# A helical minibinder against a Rhodanobacteraceae host attachment protein

The binder covered a surface where β-strands, a long loop and a helix of the target come together, with nonpolar side chains in the middle and charged ones around the rim. The target was the protein required for attachment to host cells from Rhodanobacteraceae, possibly a single domain of it.

Target sequence: MNKTWVLVADSVKARLFEFERSNDPWAETACFINPYADTGPAPERPARVHESMGPARHAIEPHTRRKDASNARFASMLALTLRKAHEERRFETLVIAAAPRFLGALHGQMDKALQHCVSREIRRNLTGVDSAGIREYLLH

Starting binder, 77 residues: MREFVKKLEELEKELDELVESGEYEDPKKTKKLEKKFEKFYKKVEKEYKKNPSRFLKKLLEIIKSFIMFLQMLRGNN

Predicted starting complex, target first:
């Protein structure tokens, strides 16, 4: 069995597709939401900004550090899922589509065996694109 | 709503411990945590039906994502 998985991800969500041959219909097998993402102008979970840290001198810490931590945790979850599935031989080939910042977060979490499965990287956020559109990116 | 956020944080800690310990390799332990998230989902869903809100809808989506993650870790065995 020669299955290809396509992971399409950004800092907010990830979509996972599967095909055996590129011309076959793709199946969307999973969709993940980043539970650590802060997606609104105000936090939806006020407890995320702890009272003990909010008034402290760290209250002015850059949003970039929080974003990187959120990306790293989400990427870690995704990488673990992919590693487990690869160990179970659920796919042989992996395609990743993500913008550079999140792609970097994924690389930081993937082991060598998983990275060797990656046949193609598309440095674009395609989370809003349907499977037909993603396939066209793969075929040019 | 604060009680739901605290429960989510509690279950997230259990997931972190499962991952850190390597116990996710045991499908019984993965399924046990999956069931805890499912029970929580049902509780939040009942509250959502009574008092719909964007906060509760987002919380349901997050819980569902964790359930999906645990299902993927459990695999087909």
């Amino acid at each position: 069995m020669n299955k290809t998985w396509v992971l399409v991800a950004d800092s907010v969500k990830a979509r996972l597709f599967e095909f055996e041959r590129s011309n076959d219909p793709w199946a969307e097998t999973a969709c993940f939401i980043n539970p650590y993402a802060d997606t609104g102008p105000a936090p939806e979970r006020p407890a995320r900004v702890h009272e003990s840290m909010g008034p402290a001198r760290h209250a002015i810490e850059p949003h970039t550090r929080r974003k990187d931590a959120s990306n790293a945790r989400f990427a870690s979850m995704l990488a673990l899922t992919l590693r487990k599935a690869h160990e179970e031989r659920r796919f042989e080939t992996l395609v990743i589509a993500a913008a550079p910042r999140f792609l970097g977060a994924l690389h930081g979490q993937m082991d060598k065996a998983l990275q060797h499965c990656v046949s193609r990287e598309i440095r674009r956020n395609l989370t809003g694109v349907d499977s037909a559109g993603i396939r066209e990116y793969l075929l040019h | 709503m604060r009680e739901f956020v605290k429960k989510l944080e509690e279950l997230e800690k259990e997931l972190d411990e499962l991952v850190e310990s390597g116990e996710y390799e045991d499908p019984k332990k993965t399924k046990k945590l999956e069931k805890k998230f499912e029970k929580f989902y049902k509780k939040v869903e009942k509250e959502y039906k009574k008092n719909p809100s964007r906060f509760l809808k987002k919380l349901l989506e997050i819980i569902k994502s964790f359930i999906m993650f645990l299902q993927m870790l459990r695999g087909n065995n």

Every structure and binding outcome described here came from computation, and none was measured.

At the start, the binder's third helix laid I62, S65, F66, M68, F69, M72 and L73 across this surface. From its first helix and the following loop, D16 and E25 formed salt bridges with target R73 and K84. Each design was built from, and compared with, the best one so far, called the working design.

## The target loop and the binder's tail

The first design was K58R+N76A, and the modelled interface improved. K58, early in the binder's third helix, had hydrogen-bonded to target T39. Arginine kept that bond, added others to the backbone of target N34 and T39, and rested against target G40 and P41. Its branched guanidinium group plausibly suited a loop with exposed carbonyls. In the binder's tail, N76 had grazed target E88 and R90, whereas alanine made no lasting contact. This design alone could not separate the two replacements, and both entered the working design.

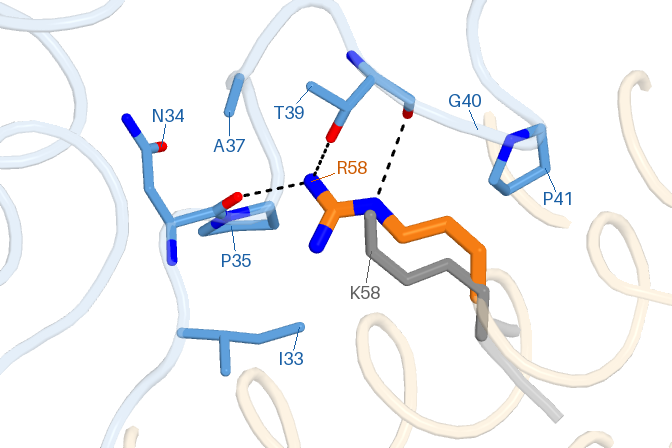
K58R beside target N34, T39, G40 and P41, with the old side chain in gray, the new one in orange and target residues in blue. These views use one predicted model apiece and draw its polar contacts as dashes; only those that persist from model to model count as bonds in the text.

## Between the target's strands and helix

M72F was computed to be unfavorable. Near the end of the binder's third helix, M72 lay among target W5, A30, F32 and T81. Phenylalanine kept these neighbors and also reached target L16, so lost contacts were not the explanation. A rigid ring may have fitted this site less comfortably than a flexible chain. Methionine stayed.

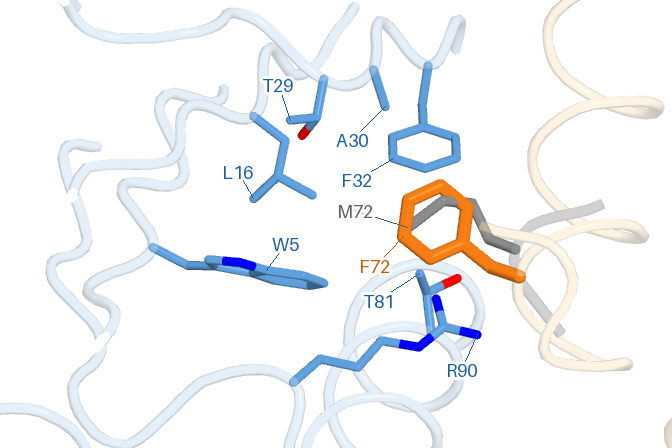
M72F among target W5, L16, A30, F32 and T81.

E25R+M72F was predicted to destabilize the complex. In the loop after the binder's first helix, E25 had paired with target K84 while lying near the like-charged target E87. Arginine paired with E87 instead but approached target R83, trading one repulsion for another. F72 again reached target L16. Binder F69 gained target F32, F74 and L78, while binder M68 lost target A30 and F32. Neither replacement was kept.

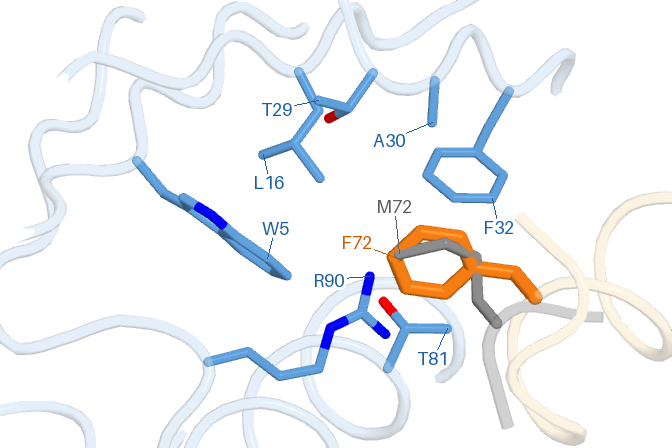
M72F, from E25R+M72F, with target W5, L16, F32 and T81.

With M72H, the modelled interface deteriorated sharply. Histidine still touched target A30, F32 and T81, and its backbone hydrogen-bonded to target R90, but contact with target W5 disappeared. Partly burying a polar ring in these largely nonpolar surroundings probably added to the cost, and the replacement was dropped.

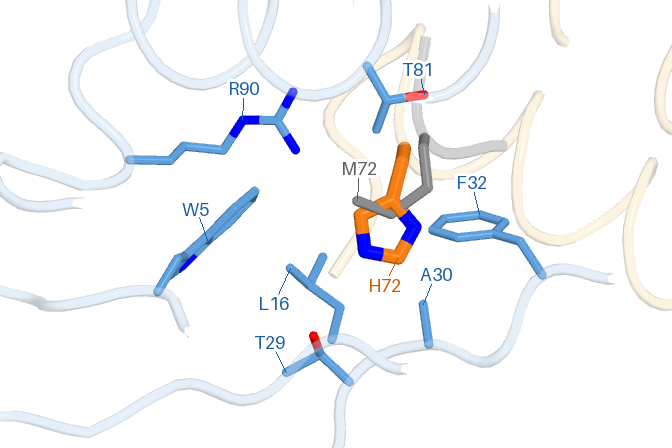
M72H with target W5, A30, F32, T81 and R90.

M68I was predicted to be tolerated, with no clear gain. One helical turn before position 72, binder M68 had covered target A30 and F32. The shorter, branched isoleucine touched only F32, while binder F69 picked up target L80. Nonpolar contact with F32 may have been sufficient here. The working design retained M68.

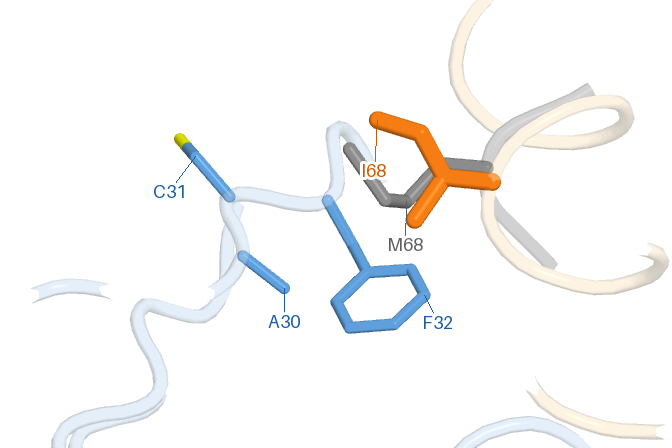
M68I beside target A30, C31 and F32.

F69W was predicted to be damaging. In the middle of the binder's contact face, F69 had leaned on target M77. Tryptophan kept that contact, reached target F32, and hydrogen-bonded to target T81 and the M77 backbone; binder S65 also gained F32. These additions did not explain the outcome, although the larger ring may have crowded the site. F69 remained.

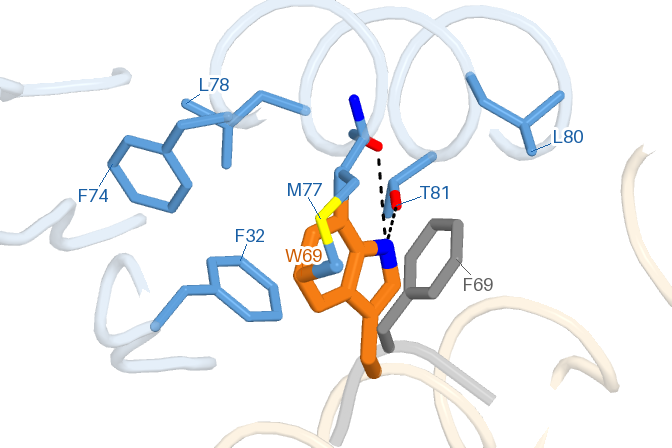
F69W with target F32, M77, L80 and T81.

The pair E45D+M72F was computed to be unfavorable and was set aside. Position 45, in the binder's second helix, had no persistent target contact with either acid. F72 made its earlier contacts, while binder S65 gained target F32 and binder M68 gained target C31. The outcome resembled that of M72F alone, with no sign that E45D helped.

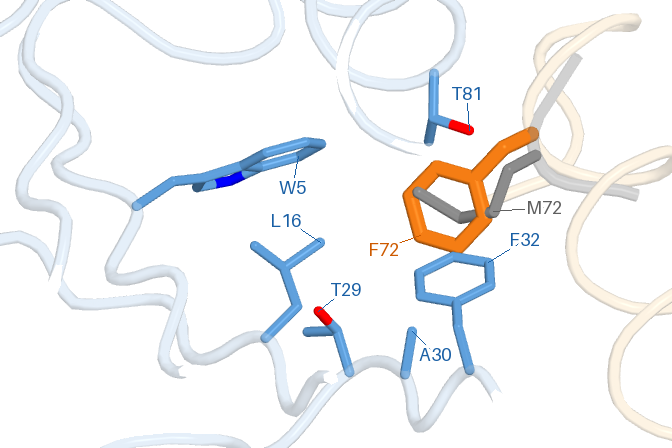
M72F, from E45D+M72F, among target W5, L16, A30 and F32.

## Along the third helix and its flanks

F66I+G75E was predicted to destabilize the complex severely. Binder F66 had lain against target P35 and Y36, and isoleucine reached only P35. In the binder's tail, G75 had skimmed target E88 and R90, while glutamate brushed only R90. Elsewhere, binder D16 gained a hydrogen bond to target Y36, and binder F69 gained target F32. Losing either the aromatic ring or glycine's backbone freedom could have been responsible. Both replacements were discarded.

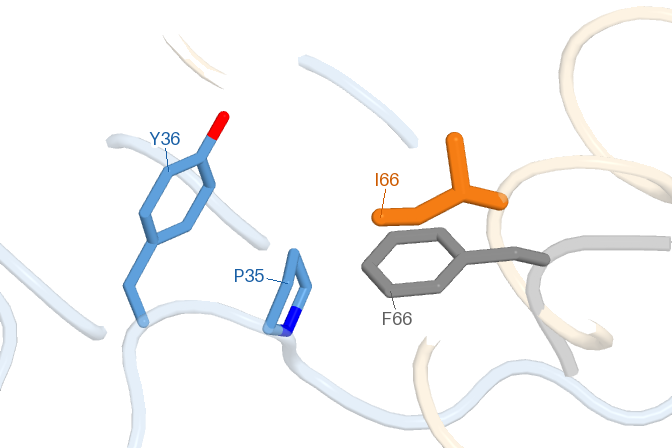
F66I next to target P35 and Y36.

F69Y+M72F left the modelled interface about as good as before. Binder Y69 touched target M77 just as phenylalanine had, and binder F72 again added target L16. Since M72F alone had been unfavorable, tyrosine may have compensated, but the contacts did not show how. The working design was unchanged.

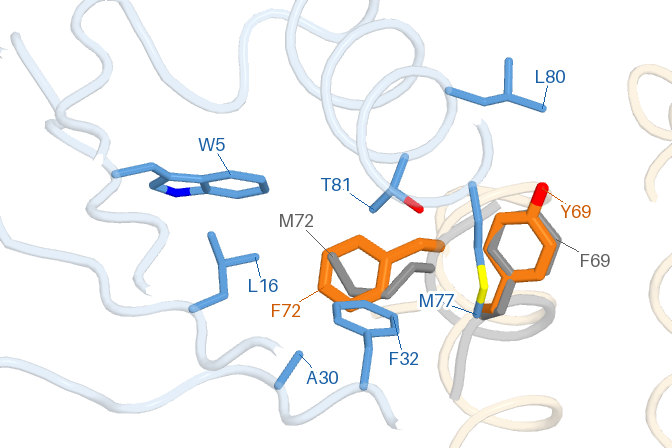
F69Y+M72F with target W5, L16, F32, M77 and T81.

E20N was computed to be neutral. Neither glutamate nor asparagine at this position in the binder's first helix engaged the target consistently, which probably explained why removing the charge mattered little. It was not carried forward.

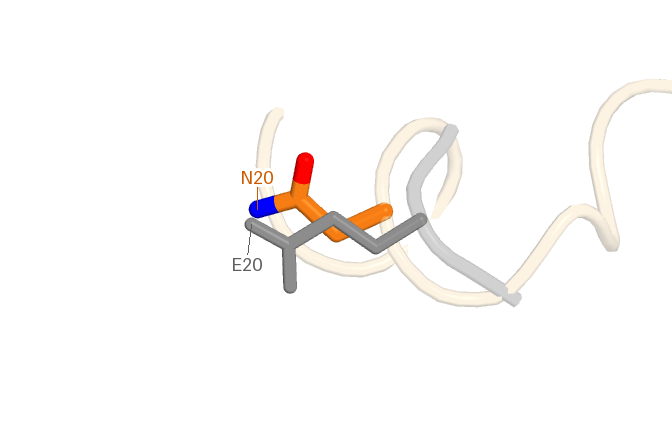
E20N, with no target residue near enough to be drawn.

S65T was predicted to be advantageous. Binder S65 had touched target I33 and hydrogen-bonded to its backbone. Threonine preserved both interactions and also nestled against target F32, P35 and M77, while binder F69 gained target L80. The added methyl group apparently filled a small nonpolar space without sacrificing the hydroxyl's bond. S65T joined K58R+N76A in the working design.

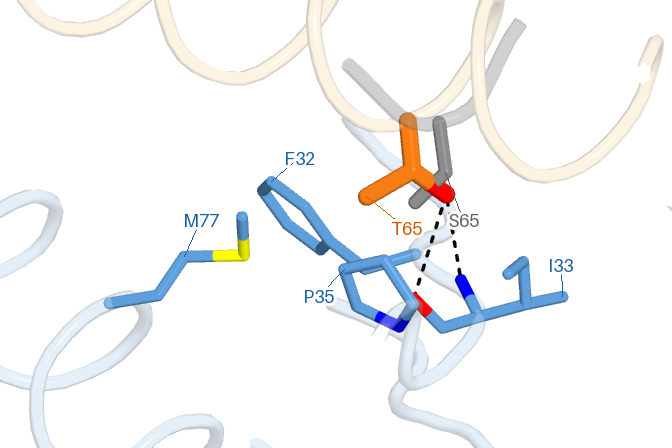
S65T among target F32, I33, P35 and M77.

## The two ends of the contact face

G75K+N77W was computed to be strongly unfavorable. In the binder's tail, lysine lay against target E88, which glycine had only grazed. Tryptophan kept the backbone hydrogen bond from N77 to target R90 and spread over target W5, T29 and R90; binder M72 also gained target F32. The extra contacts did not account for the result. As with F66I+G75E, losing G75 was a possible cause, but neither design isolated it. The tail was left as it was.

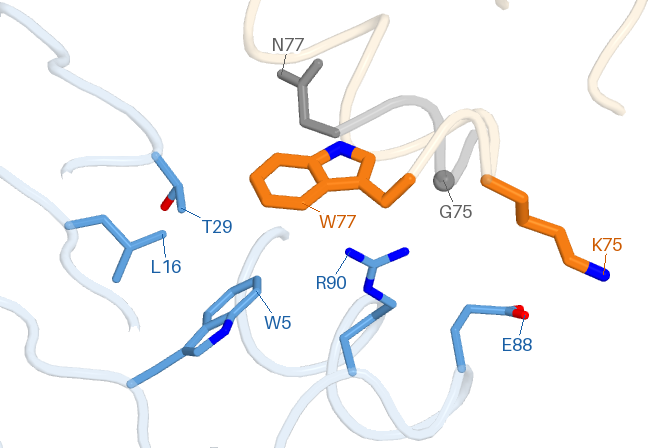
G75K+N77W near target W5, T29, E88 and R90.

After R58K, the modelled interface deteriorated. In the working design, binder R58 hydrogen-bonded to the backbone of target N34 and A37 and rested on target T39. Lysine made only a glancing contact with target I33. This reversal isolated position 58 and suggested that arginine had contributed to the gain from K58R+N76A. R58 was retained.

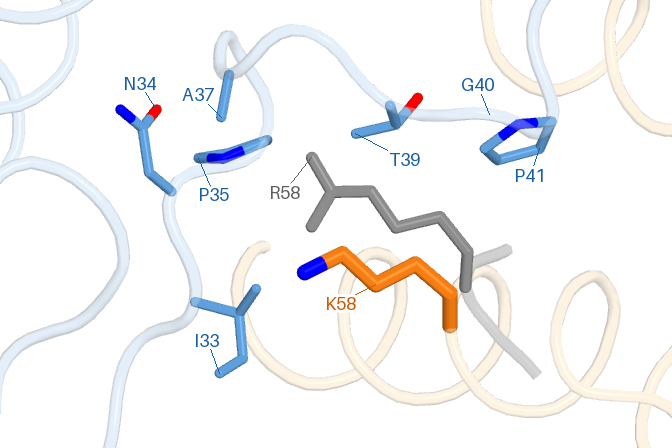
R58K beside target I33, N34, A37 and T39.

R58M was predicted to be damaging. Methionine is long but has no side-chain hydrogen-bond donor, and it merely brushed target T39 and G40. Since neither lysine's charge nor methionine's length sufficed, arginine's bonds to the target loop were the likely advantage, and it stayed.

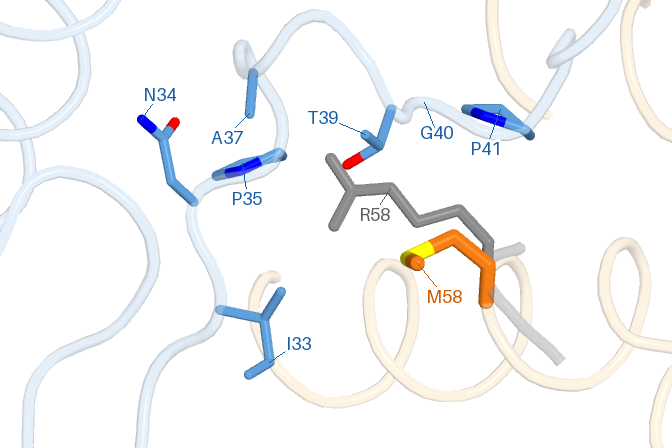
R58M beside target N34, A37, T39 and G40.

## The target's loop and strand, and the binder's N-terminal end

F66Y was predicted to be tolerated, without benefit. Tyrosine matched the contacts of binder F66 with target P35 and M77, although binder V19 lost target L80. Either aromatic ring seemed able to cover this nonpolar patch, so the working design kept phenylalanine.

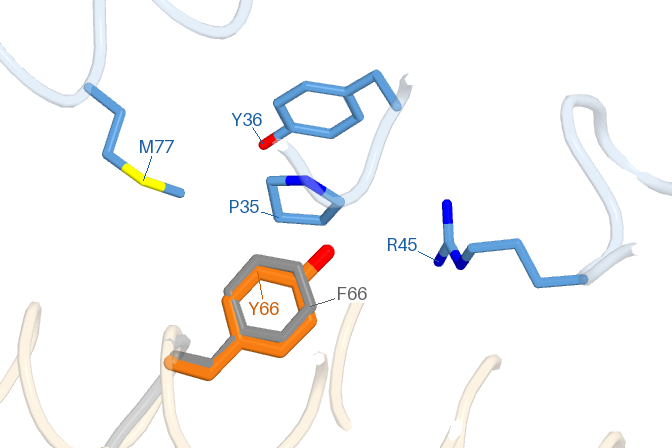
F66Y with target P35, Y36, R45 and M77.

E12D+M68E was predicted to destabilize the complex. In the binder's first helix, the shorter aspartate lost the salt bridge from E12 to target R45. Glutamate at binder position 68 exchanged nonpolar contact with target A30 and F32 for a hydrogen bond to the backbone of target C31. Binder F66 also lost target M77. Either the broken ion pair or the charge on a nonpolar patch could have been costly, and neither replacement was adopted.

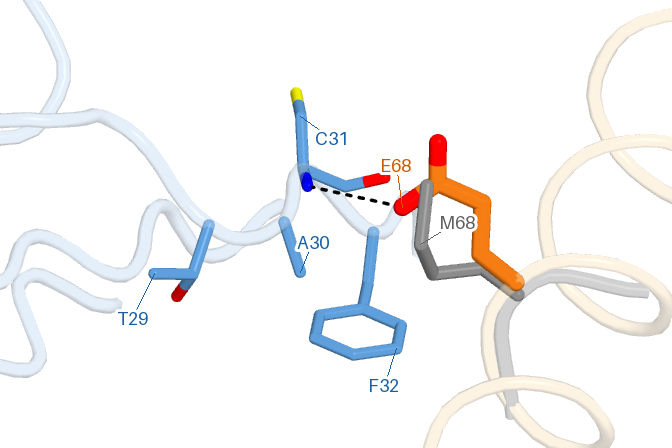
M68E beside target A30, C31 and F32.

M1Y was computed to be unfavorable and was not kept. Neither side chain at the binder's N-terminus stayed in contact with the target, so the interface offered no explanation.

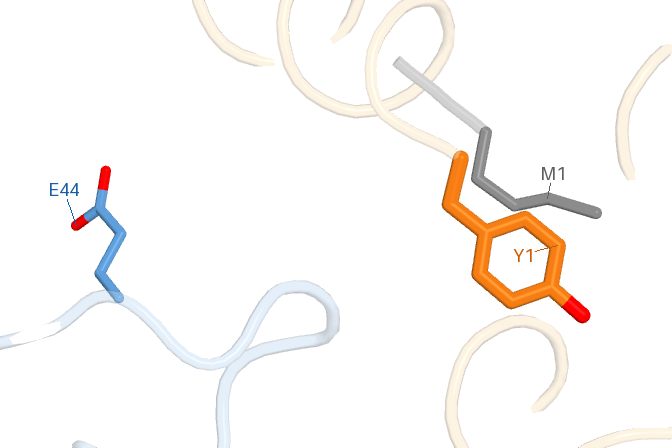
M1Y with target E44.

## The whole interface

The best design overall was K58R+S65T+N76A. Its interface was confidently modelled and was predicted to be far more favorable than that of the starting binder.

Final sequence: MREFVKKLEELEKELDELVESGEYEDPKKTKKLEKKFEKFYKKVEKEYKKNPSRFLKRLLEIIKTFIMFLQMLRGAN

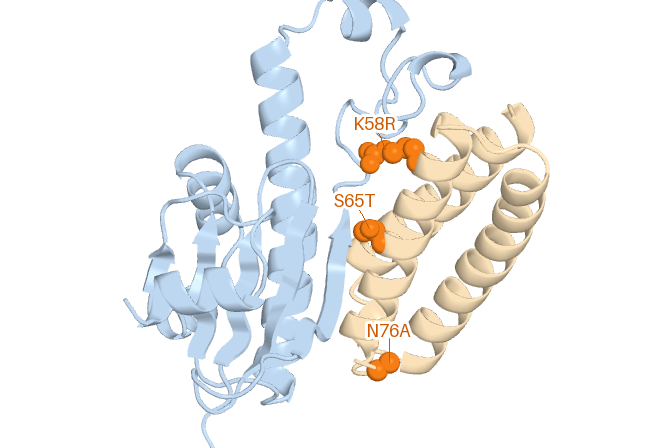
The final complex, with the target in pale blue, the binder in pale orange and the side chains of K58R+S65T+N76A as orange spheres.

The predictions favored a helix with a nonpolar face and two polar anchors: arginine at binder position 58 to bond with the target loop's backbone, and threonine at 65 to bond with target I33 while filling the space beside it. The nonpolar face did best with phenylalanine or tyrosine at 66, methionine or isoleucine at 68, phenylalanine at 69 and methionine at 72. Binder V19, Y24, I62 and L73 extended that surface but were never varied. At the rim, binder E12, D16 and E25 paired with target R45, R73 and K84.

The predictions disfavored lysine or methionine at 58, tryptophan at 69, tyrosine at 1 and especially histidine at 72. Phenylalanine at 72 was tolerated only alongside F69Y. Paired replacements also argued, less certainly, against removing the ring at 66, charging 68, shortening E12, or replacing G75 and enlarging the tail. Additional contacts alone did not ensure a better modelled interface.